# Designing an antibody against a Parabacteroides nucleotidyltransferase family protein

The target is a nucleotidyltransferase family protein from Parabacteroides, possibly a single domain of it: MYIQQAIRKDVNRFTTICREHGIKTLYAFGSSVTDQFNPETSDIDLLVEMEDMEPMERGEKLLSLWDKLEAFFHRKVDLLTQKATTNPFLLQSINVTKLLLYDNQRKKVLI

The starting antibody Fv, with each chain numbered sequentially: VH: DVQLQESGPSLVKPSQTLSLTCSVTGDSHSSIYWSWIRKFPGNRLEYMGYVFDDEYTKYNPSLKSRISITRDTSKNQYYLDLNSVTTEDTATYYCANTRGYYWGQGTLVTVSA VL: DIVLTQSPATLSVTPGNSVSLSCRASQSVENFLHWYQQKSHESPRLLIKYASFLLSGIPSRFRGRGRGTRFRLSINSVETEDFGMYFCQQSLNRLRTFGGGTKLEIK

Predicted starting complex, target first:
Amino acid sequence: MYIQQAIRKDVNRFTTICREHGIKTLYAFGSSVTDQFNPETSDIDLLVEMEDMEPMERGEKLLSLWDKLEAFFHRKVDLLTQKATTNPFLLQSINVTKLLLYDNQRKKVLI
Amino acid sequence: DVQLQESGPSLVKPSQTLSLTCSVTGDSHSSIYWSWIRKFPGNRLEYMGYVFDDEYTKYNPSLKSRISITRDTSKNQYYLDLNSVTTEDTATYYCANTRGYYWGQGTLVTVSA
Amino acid sequence: DIVLTQSPATLSVTPGNSVSLSCRASQSVENFLHWYQQKSHESPRLLIKYASFLLSGIPSRFRGRGRGTRFRLSINSVETEDFGMYFCQQSLNRLRTFGGGTKLEIK
């Protein structure tokens, strides 16, 4: 998969981004994890769960994380939180396709 | 695709509150940060602030005592309130996603006695 | 706050010639510097993110470069559709800020 190969090229940088931003879990989903991904035109779809923190800190870190992920992948990233997903069909579709990229309990990238 | 449209009055008197609405259609579900930007007659852009998920905001310090940005999640709408306006607040007002990919068409607001 | 200074304020060019626009930051913004185009009666359009990442659908005659405090936007062989305002914008600081803009106009 393209996203796993992109992360493997610089695992240390990706891991640092995740640790610096207080991420509990990070998943890829949708076309990002399928053979339909076009390296030249496709966006990357990610779902993040943040650790507990003050609302202002959470918002600042999430916005910073978004910039760092777009810079890392050199393409547009659509970054969702579970709180922002209100459509049950969309949420179920995400859960069927999602691929775990980072889990802070294991403190590593899971590729 | 996501589309944004500003609406509100085009003329506001000094000392009143300027109130604008941004309506969002075609939401991608990934756009959780929404911004207001304005363009003054001299072509200068000013970033006014943003709202995240209706829980908190970040404002330009020059506007902090006068600005409020809020949202209505049920209508997919975002709001700008700017209090105590002067003629110096005459500008074209834009809503945009904070990441900069999607912009409304802009609405000219004139502040005049 | 981070101040972005764009120069020149106005740049007159004959179509077919190449130009370069400058953006200078008051402190390092790393590569978190973005370029917008705004034509008359249109909304700003994002051209380049992270100093050098050209967005999909933007013509390849546009090129960005720079890091830290000094950034440039180049347009190779300017076309008539390119005339308008160009703004740089930084996203490293908690509050995003714009440069003063450069007007690209026909000579």

All structures and binding effects described here are computed predictions, not measurements.

Candidate 1. Swapping heavy-chain tyrosine 56 to aspartate, in CDR-H2, is predicted to be tolerated. The tyrosine rests against the target's Met56 and Gly59, while the shorter aspartate only grazes them and Pro55. That packing seems dispensable in this setting, but nothing is gained, and the starting design remains the parent sequence.

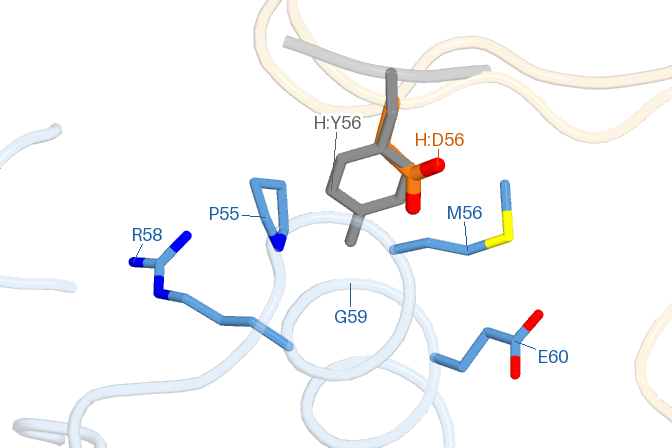
Heavy-chain tyrosine 56 to aspartate near target Pro55, Met56 and Gly59, with the old side chain in gray, the new one in orange and target residues in blue. These views use one predicted model apiece and draw its polar contacts as dashes; a bond that most other predictions lack is treated as absent in the text.

Candidate 2. Heavy-chain histidine 29 to valine (CDR-H1), heavy-chain tyrosine 102 to glutamate (CDR-H3) and light-chain lysine 49 to glutamate (framework) are together predicted to be severely damaging. In the parent sequence, His29 lies against target Leu80 and Leu90, Tyr102 hydrogen-bonds to target Lys76, and Lys49 skims target Glu70. The variant cannot be placed reliably on the target. Lost packing or repulsion near Glu70 could contribute, but no single swap can be blamed, and all are dropped.

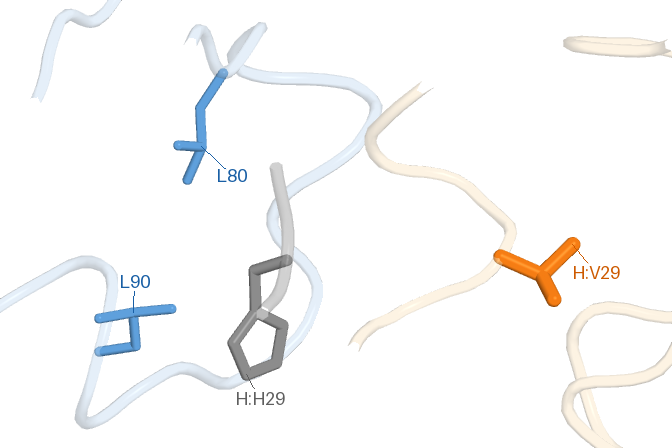
Heavy-chain histidine 29 to valine, laid onto the earlier design's pose beside target Leu80 and Leu90.

Candidate 3. In CDR-L1, light-chain phenylalanine 32 to serine is predicted to be tolerated. The ring leans on target Asp67 and Lys68, and serine keeps no lasting contact. Elsewhere, heavy-chain Lys58 gains a salt bridge to target Glu60 as heavy-chain Glu55 loses one to target Lys83. The ring appears optional, and the parent sequence stands.

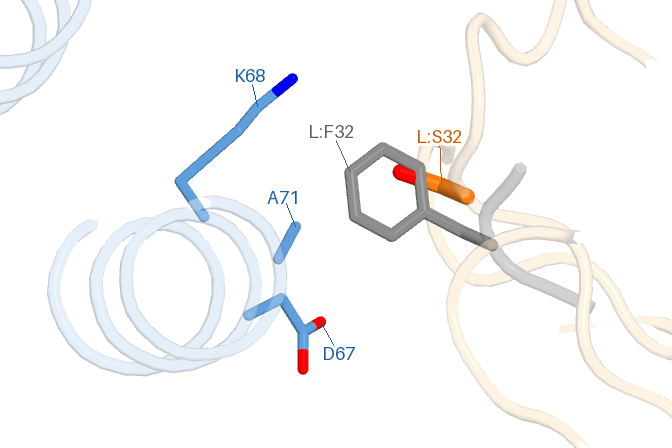
Light-chain phenylalanine 32 to serine, with target Asp67, Lys68 and Ala71.

Candidate 4. This candidate swaps heavy-chain serine 31 to lysine in CDR-H1, along with aspartate 53 to tryptophan and lysine 58 to tyrosine in CDR-H2. The set is predicted to be tolerated. Trp53 covers target Lys83 and Ala84, where aspartate hardly reached, while Lys31 and Tyr58 find no stable partner. The new packing may be offset by the loss of heavy-chain Glu55's salt bridge and heavy-chain Tyr33's hydrogen bond to the backbone of target Leu63. None of the swaps is kept.

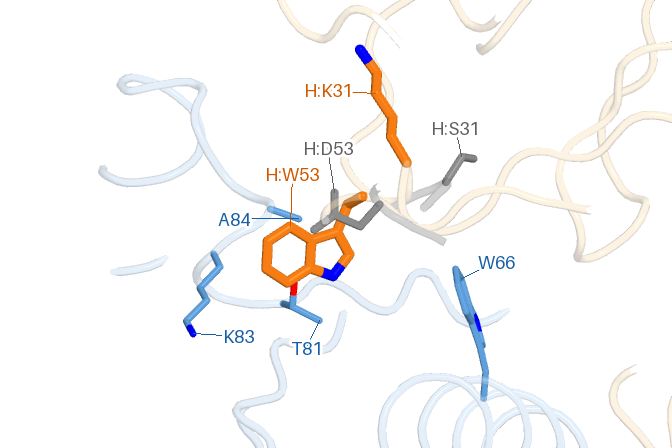
Heavy-chain aspartate 53 to tryptophan and serine 31 to lysine, with target Trp66, Thr81, Lys83 and Ala84.

Candidate 5. Heavy-chain lysine 58 to histidine, heavy-chain arginine 99 to valine (CDR-H3) and light-chain serine 91 to lysine (CDR-L3) are predicted to be tolerated as a group. Arg99 lies against target Trp66 and forms salt bridges with Asp67 and Glu70, and Ser91 hydrogen-bonds to the same Asp67. None of the replacements holds a contact. New hydrogen bonds from heavy-chain Ser31 and Asp53, to the target's Ala84 backbone and Thr81 respectively, may compensate. The parent sequence is unchanged.

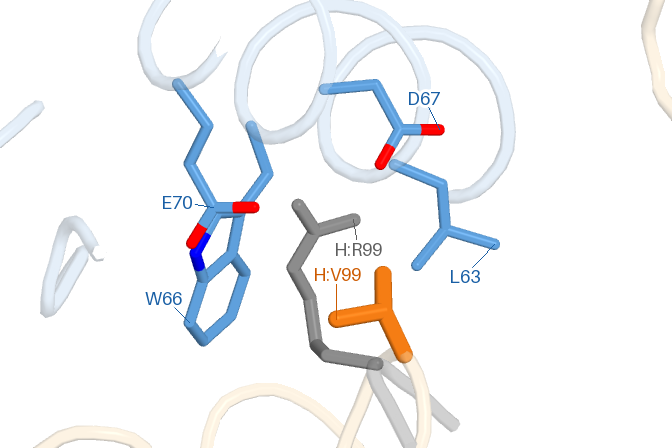
Heavy-chain arginine 99 to valine, with target Leu63, Trp66, Asp67 and Glu70.

Candidate 6. Heavy-chain tyrosine 102 to phenylalanine is predicted to be tolerated. Removing the hydroxyl ends the hydrogen bond to target Lys76, and the ring makes no persistent contact. That bond seems to matter little, though a new salt bridge from heavy-chain Lys58 to target Glu60 could mask a cost. Tyrosine stays.

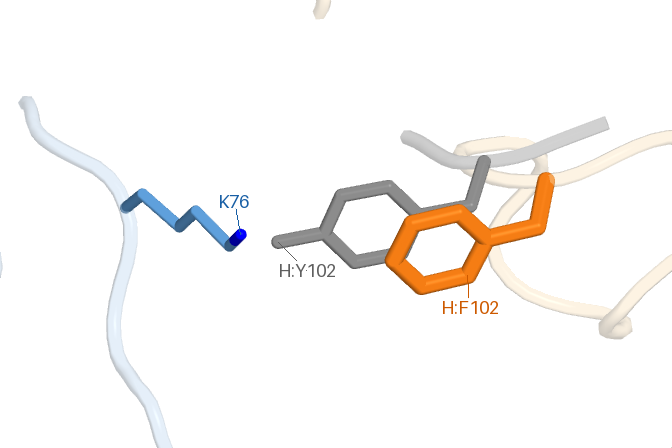
Heavy-chain tyrosine 102 to phenylalanine beside target Lys76.

Candidate 7. Light-chain phenylalanine 53 to tryptophan, in CDR-L2, is predicted to be advantageous. Phenylalanine sits against His74 and Arg75 in a target loop, and tryptophan extends that contact to Lys76. A broad aromatic face plausibly suits these long, positively charged side chains and the neighboring histidine. Heavy-chain Lys58 also pairs with target Glu60, but it does so in candidates 3 and 6 without a net gain. Trp53 joins the parent sequence.

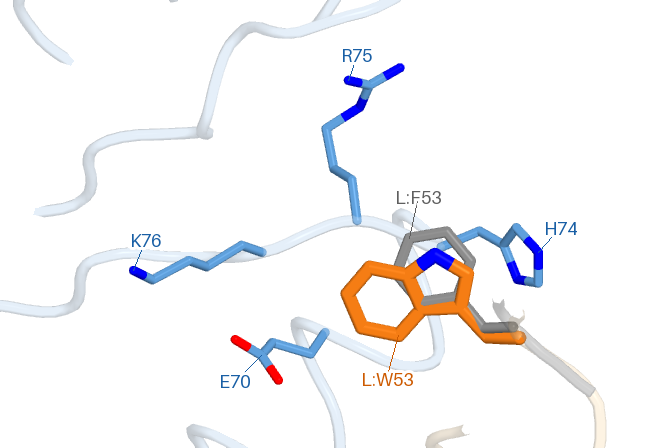
Light-chain phenylalanine 53 to tryptophan, with target Glu70, His74, Arg75 and Lys76.

Candidate 8. Heavy-chain tyrosine 50 to phenylalanine and lysine 58 to tyrosine, both in CDR-H2, are combined with light-chain tyrosine 50 to serine in CDR-L2. The result is predicted to be damaging. Heavy-chain Phe50 still meets target Leu63, but Tyr58 gives up the salt bridge to target Glu60. Light-chain Tyr50 hydrogen-bonds to target Asp67 and Glu70 and lies across them and Ala71, whereas serine merely brushes Ala71. This is the largest loss of contact and a likely cause, though it is not isolated here. The set is discarded.

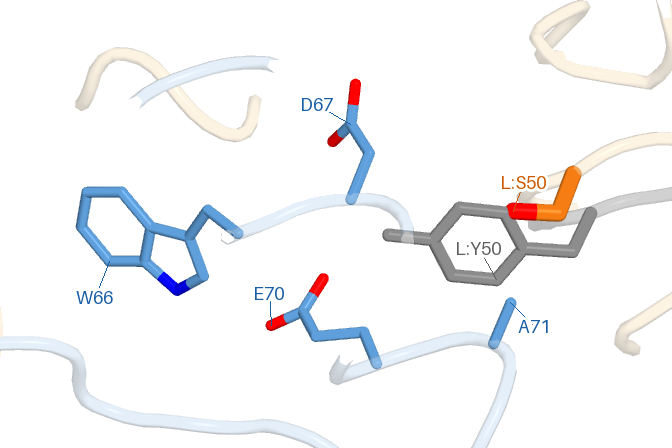
Light-chain tyrosine 50 to serine, with target Trp66, Asp67, Glu70 and Ala71.

Candidate 9. Heavy-chain tyrosine 56 to aspartate returns, now alongside light-chain Trp53, and is predicted to be damaging. Tyrosine here rests on target Pro55, while aspartate makes only glancing contact with Met56 and Gly59. The salt bridge to target Glu60 passes from heavy-chain Lys58 to light-chain Arg94. These contacts do not clearly explain the difference from candidate 1, but the effect of a swap can evidently depend on its background. Tyr56 stays.

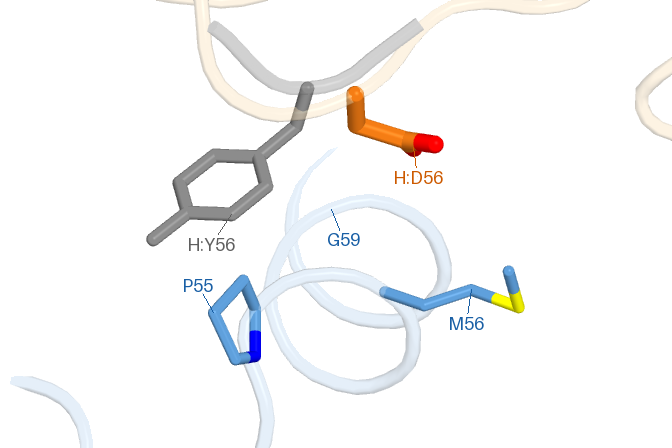
Heavy-chain tyrosine 56 to aspartate, with target Pro55, Met56 and Gly59.

Candidate 10. Swapping heavy-chain tyrosine 33 to lysine (CDR-H1), tyrosine 50 to isoleucine and arginine 99 to glutamine is predicted to be tolerated. Tyr33 spans target Gly59, Leu62, Leu63 and Trp66, with hydrogen bonds to the backbone, and lysine retains only Trp66. Ile50 preserves the contact with Leu63. Gln99 stays against Trp66 and replaces the salt bridges to Asp67 and Glu70 with hydrogen bonds, suggesting that a neutral donor can serve this acidic pair. The parent sequence carries on as before.

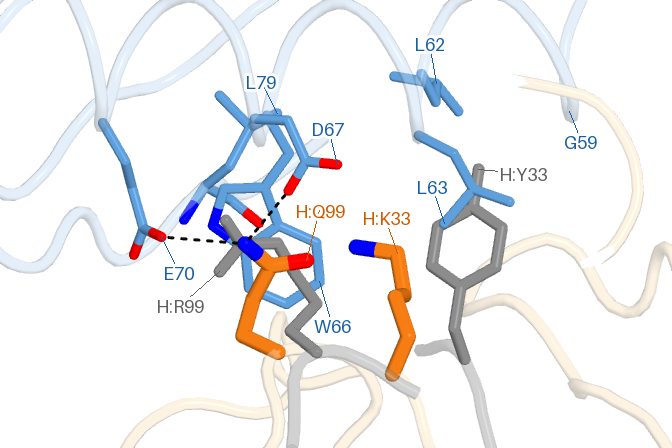
Heavy-chain tyrosine 33 to lysine and arginine 99 to glutamine, with target Gly59, Leu62, Leu63, Trp66, Asp67, Glu70 and Leu79.

Candidate 11. On its own, light-chain tyrosine 50 to asparagine is predicted to be damaging. Asparagine touches target Ala71 but loses the hydrogen bonds and packing at Asp67 and Glu70, and heavy-chain Arg99 loses its salt bridge to Asp67. Read with candidate 8, this suggests that a small polar side chain lacks the reach and surface of tyrosine, which is retained.

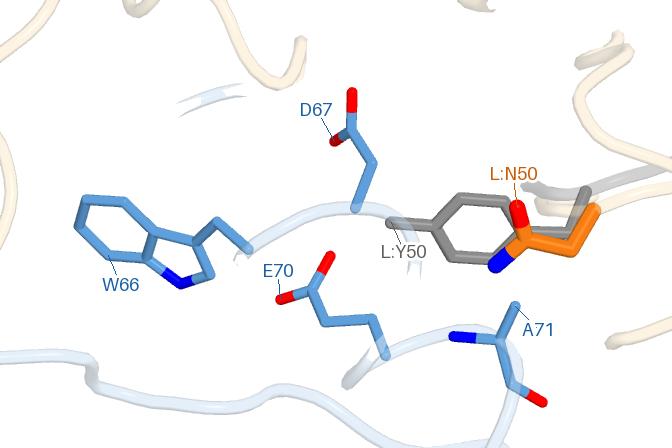
Light-chain tyrosine 50 to asparagine, with target Trp66, Asp67, Glu70 and Ala71.

Candidate 12. Heavy-chain tyrosine 50 to arginine is predicted to be tolerated. Arginine lies against target Leu63, as tyrosine, phenylalanine and isoleucine do, probably through its hydrocarbon stem. This position seems to need some nonpolar surface but not necessarily a ring. The swap is not adopted.

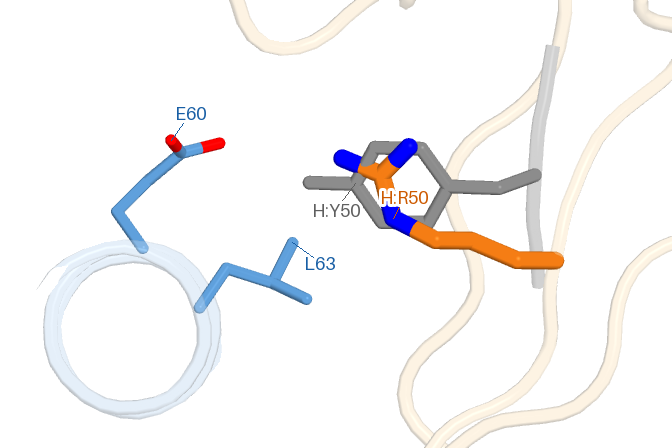
Heavy-chain tyrosine 50 to arginine, with target Glu60 and Leu63.

Candidate 13. Heavy-chain tyrosine 33 to phenylalanine, heavy-chain tyrosine 56 to phenylalanine and light-chain phenylalanine 32 to histidine are together predicted to be tolerated. Phe33 keeps tyrosine's packing without its backbone hydrogen bonds, and Phe56 spreads from target Pro55 onto Met56, Gly59 and Glu60. His32 holds target Asp67 but lets go of Lys68. Gains and losses may cancel, and the parent sequence stands.

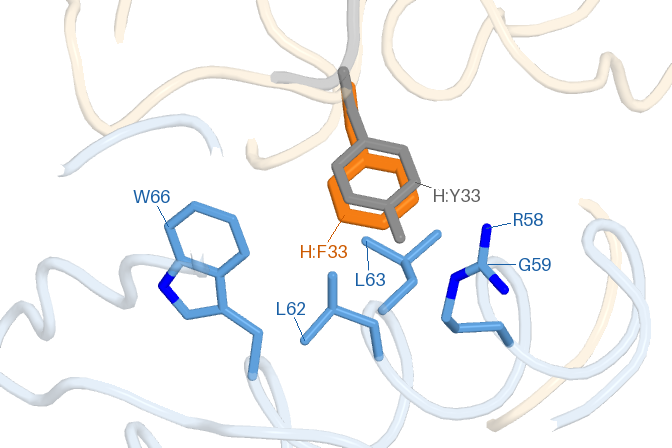
Heavy-chain tyrosine 33 to phenylalanine, with target Arg58, Gly59, Leu62, Leu63 and Trp66.

Candidate 14. In CDR-H2, heavy-chain phenylalanine 52 to leucine is predicted to be advantageous. The ring contacts target Arg58, Gly59 and Leu62, whereas leucine settles against Gly59 and Leu63. A smaller, branched side chain may fit this helix face better. The contacts explain the gain only partly, since heavy-chain Tyr33 loses its backbone hydrogen bonds and heavy-chain Tyr102 displaces light-chain Trp53 as a partner of target Lys76. Leu52 enters the parent sequence.

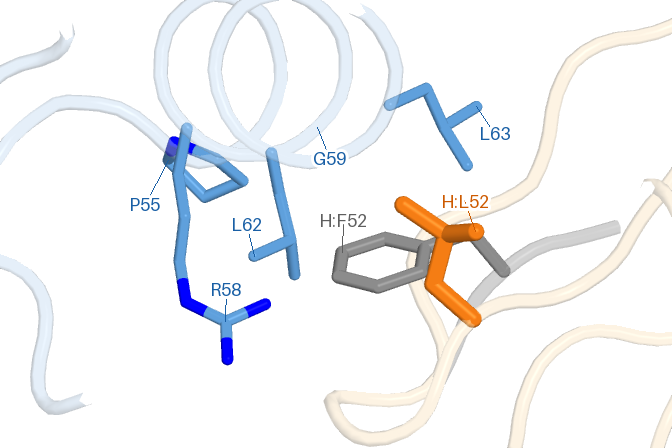
Heavy-chain phenylalanine 52 to leucine, with target Pro55, Arg58, Gly59, Leu62 and Leu63.

Candidate 15. Heavy-chain aspartate 54 to glutamate and tyrosine 56 to lysine in CDR-H2, plus tyrosine 101 to phenylalanine in CDR-H3, are predicted to be severely damaging. Glu54 keeps the salt bridge to target Arg58 and adds one to Lys83, but loses aspartate's packing against both. Lys56 retains target Pro55 and drops Met56. Phe101 loses the hydrogen bond to target Glu70 and nearly all the packing on Glu70 and Lys76. Any of these could contribute, and the extra salt bridge does not rescue the set. All are dropped.

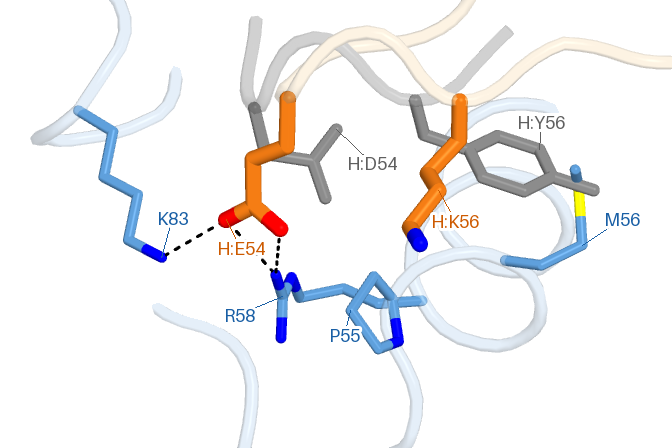
Heavy-chain aspartate 54 to glutamate and tyrosine 56 to lysine, with target Pro55, Met56, Arg58 and Lys83.

Candidate 16. Heavy-chain serine 31 to isoleucine is predicted to be damaging. Serine only skims target Trp66, and isoleucine makes no lasting contact. So small a change at the interface does not explain the result, particularly as lysine is tolerated here within candidate 4. Serine stays.

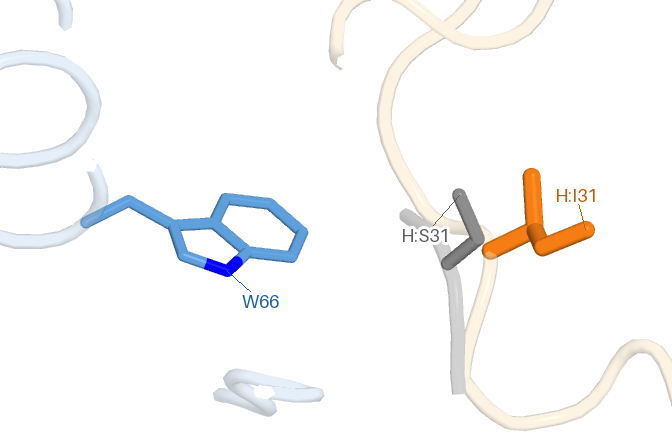
Heavy-chain serine 31 to isoleucine near target Trp66.

Candidate 17. Heavy-chain serine 30 to threonine in CDR-H1, with threonine 98 to isoleucine and arginine 99 to glutamine in CDR-H3, is predicted to be advantageous. Ser30 just reaches target Leu80, while Thr30 sits against Asp78. Ile98 turns a marginal touch on target Leu63 into hydrophobic packing. Gln99 again keeps Trp66 and trades salt bridges for hydrogen bonds to Asp67 and Glu70. Closer packing is a plausible reason, but the credit belongs to the group, and all three swaps are kept.

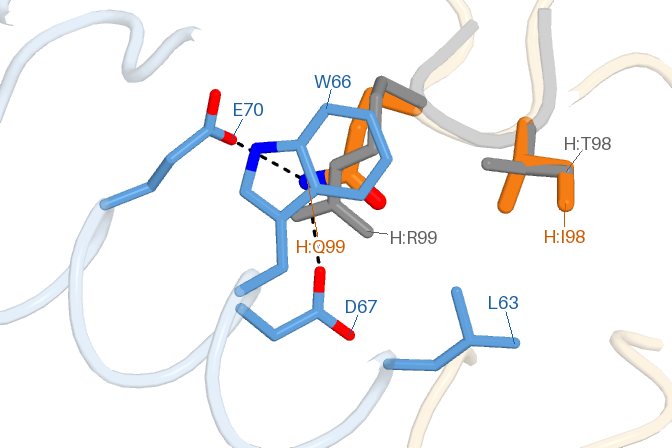
Heavy-chain arginine 99 to glutamine and threonine 98 to isoleucine, with target Leu63, Trp66, Asp67 and Glu70.

Candidate 17 is the best design overall, with a confidently modelled interface and a large predicted improvement over the start. It carries light-chain Trp53 and heavy-chain Thr30, Leu52, Ile98 and Gln99: VH: DVQLQESGPSLVKPSQTLSLTCSVTGDSHTSIYWSWIRKFPGNRLEYMGYVLDDEYTKYNPSLKSRISITRDTSKNQYYLDLNSVTTEDTATYYCANIQGYYWGQGTLVTVSA VL: DIVLTQSPATLSVTPGNSVSLSCRASQSVENFLHWYQQKSHESPRLLIKYASWLLSGIPSRFRGRGRGTRFRLSINSVETEDFGMYFCQQSLNRLRTFGGGTKLEIK

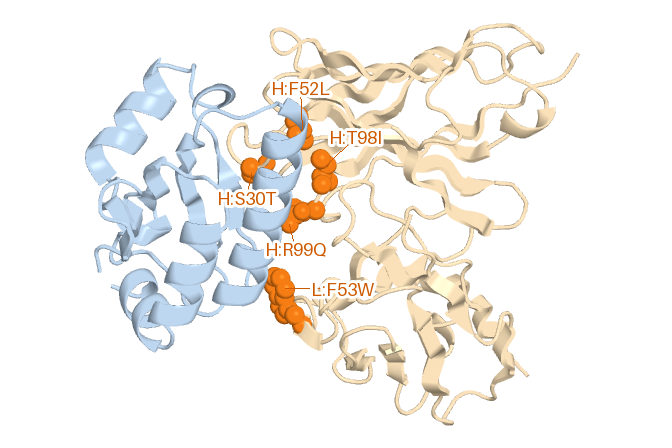
The final complex, with the target in pale blue, the antibody in pale orange and the side chains that differ from the start as orange spheres.

The predictions favor a binder that covers the target helix running from Gly59 to Ala71. Its hydrophobic patch of Leu62, Leu63 and Trp66 suits nonpolar side chains, supplied by heavy-chain Tyr33, Tyr50, Leu52 and Ile98. Leucine is favored over phenylalanine at position 52, while heavy-chain position 50 is permissive. The target's Asp67 and Glu70 suit hydrogen-bond donors with reach, most clearly light-chain Tyr50, supported by heavy-chain Gln99 and Tyr101. Light-chain Arg96 and Lys49 add salt bridges, but heavy-chain position 99 need not be charged. At the edges, the models favor a large aromatic at light-chain position 53 against target His74 and Arg75, and retain heavy-chain Tyr56 near target Pro55 and Asp54 near target Arg58.

The predictions argue against small polar residues at light-chain position 50, isoleucine at heavy-chain position 31 and, once light-chain Trp53 is present, aspartate at heavy-chain position 56. Heavy-chain His29, Asp54 and Tyr101 and light-chain Lys49 also deserve caution, since each is replaced in a severely damaging combination whose individual effects remain unknown.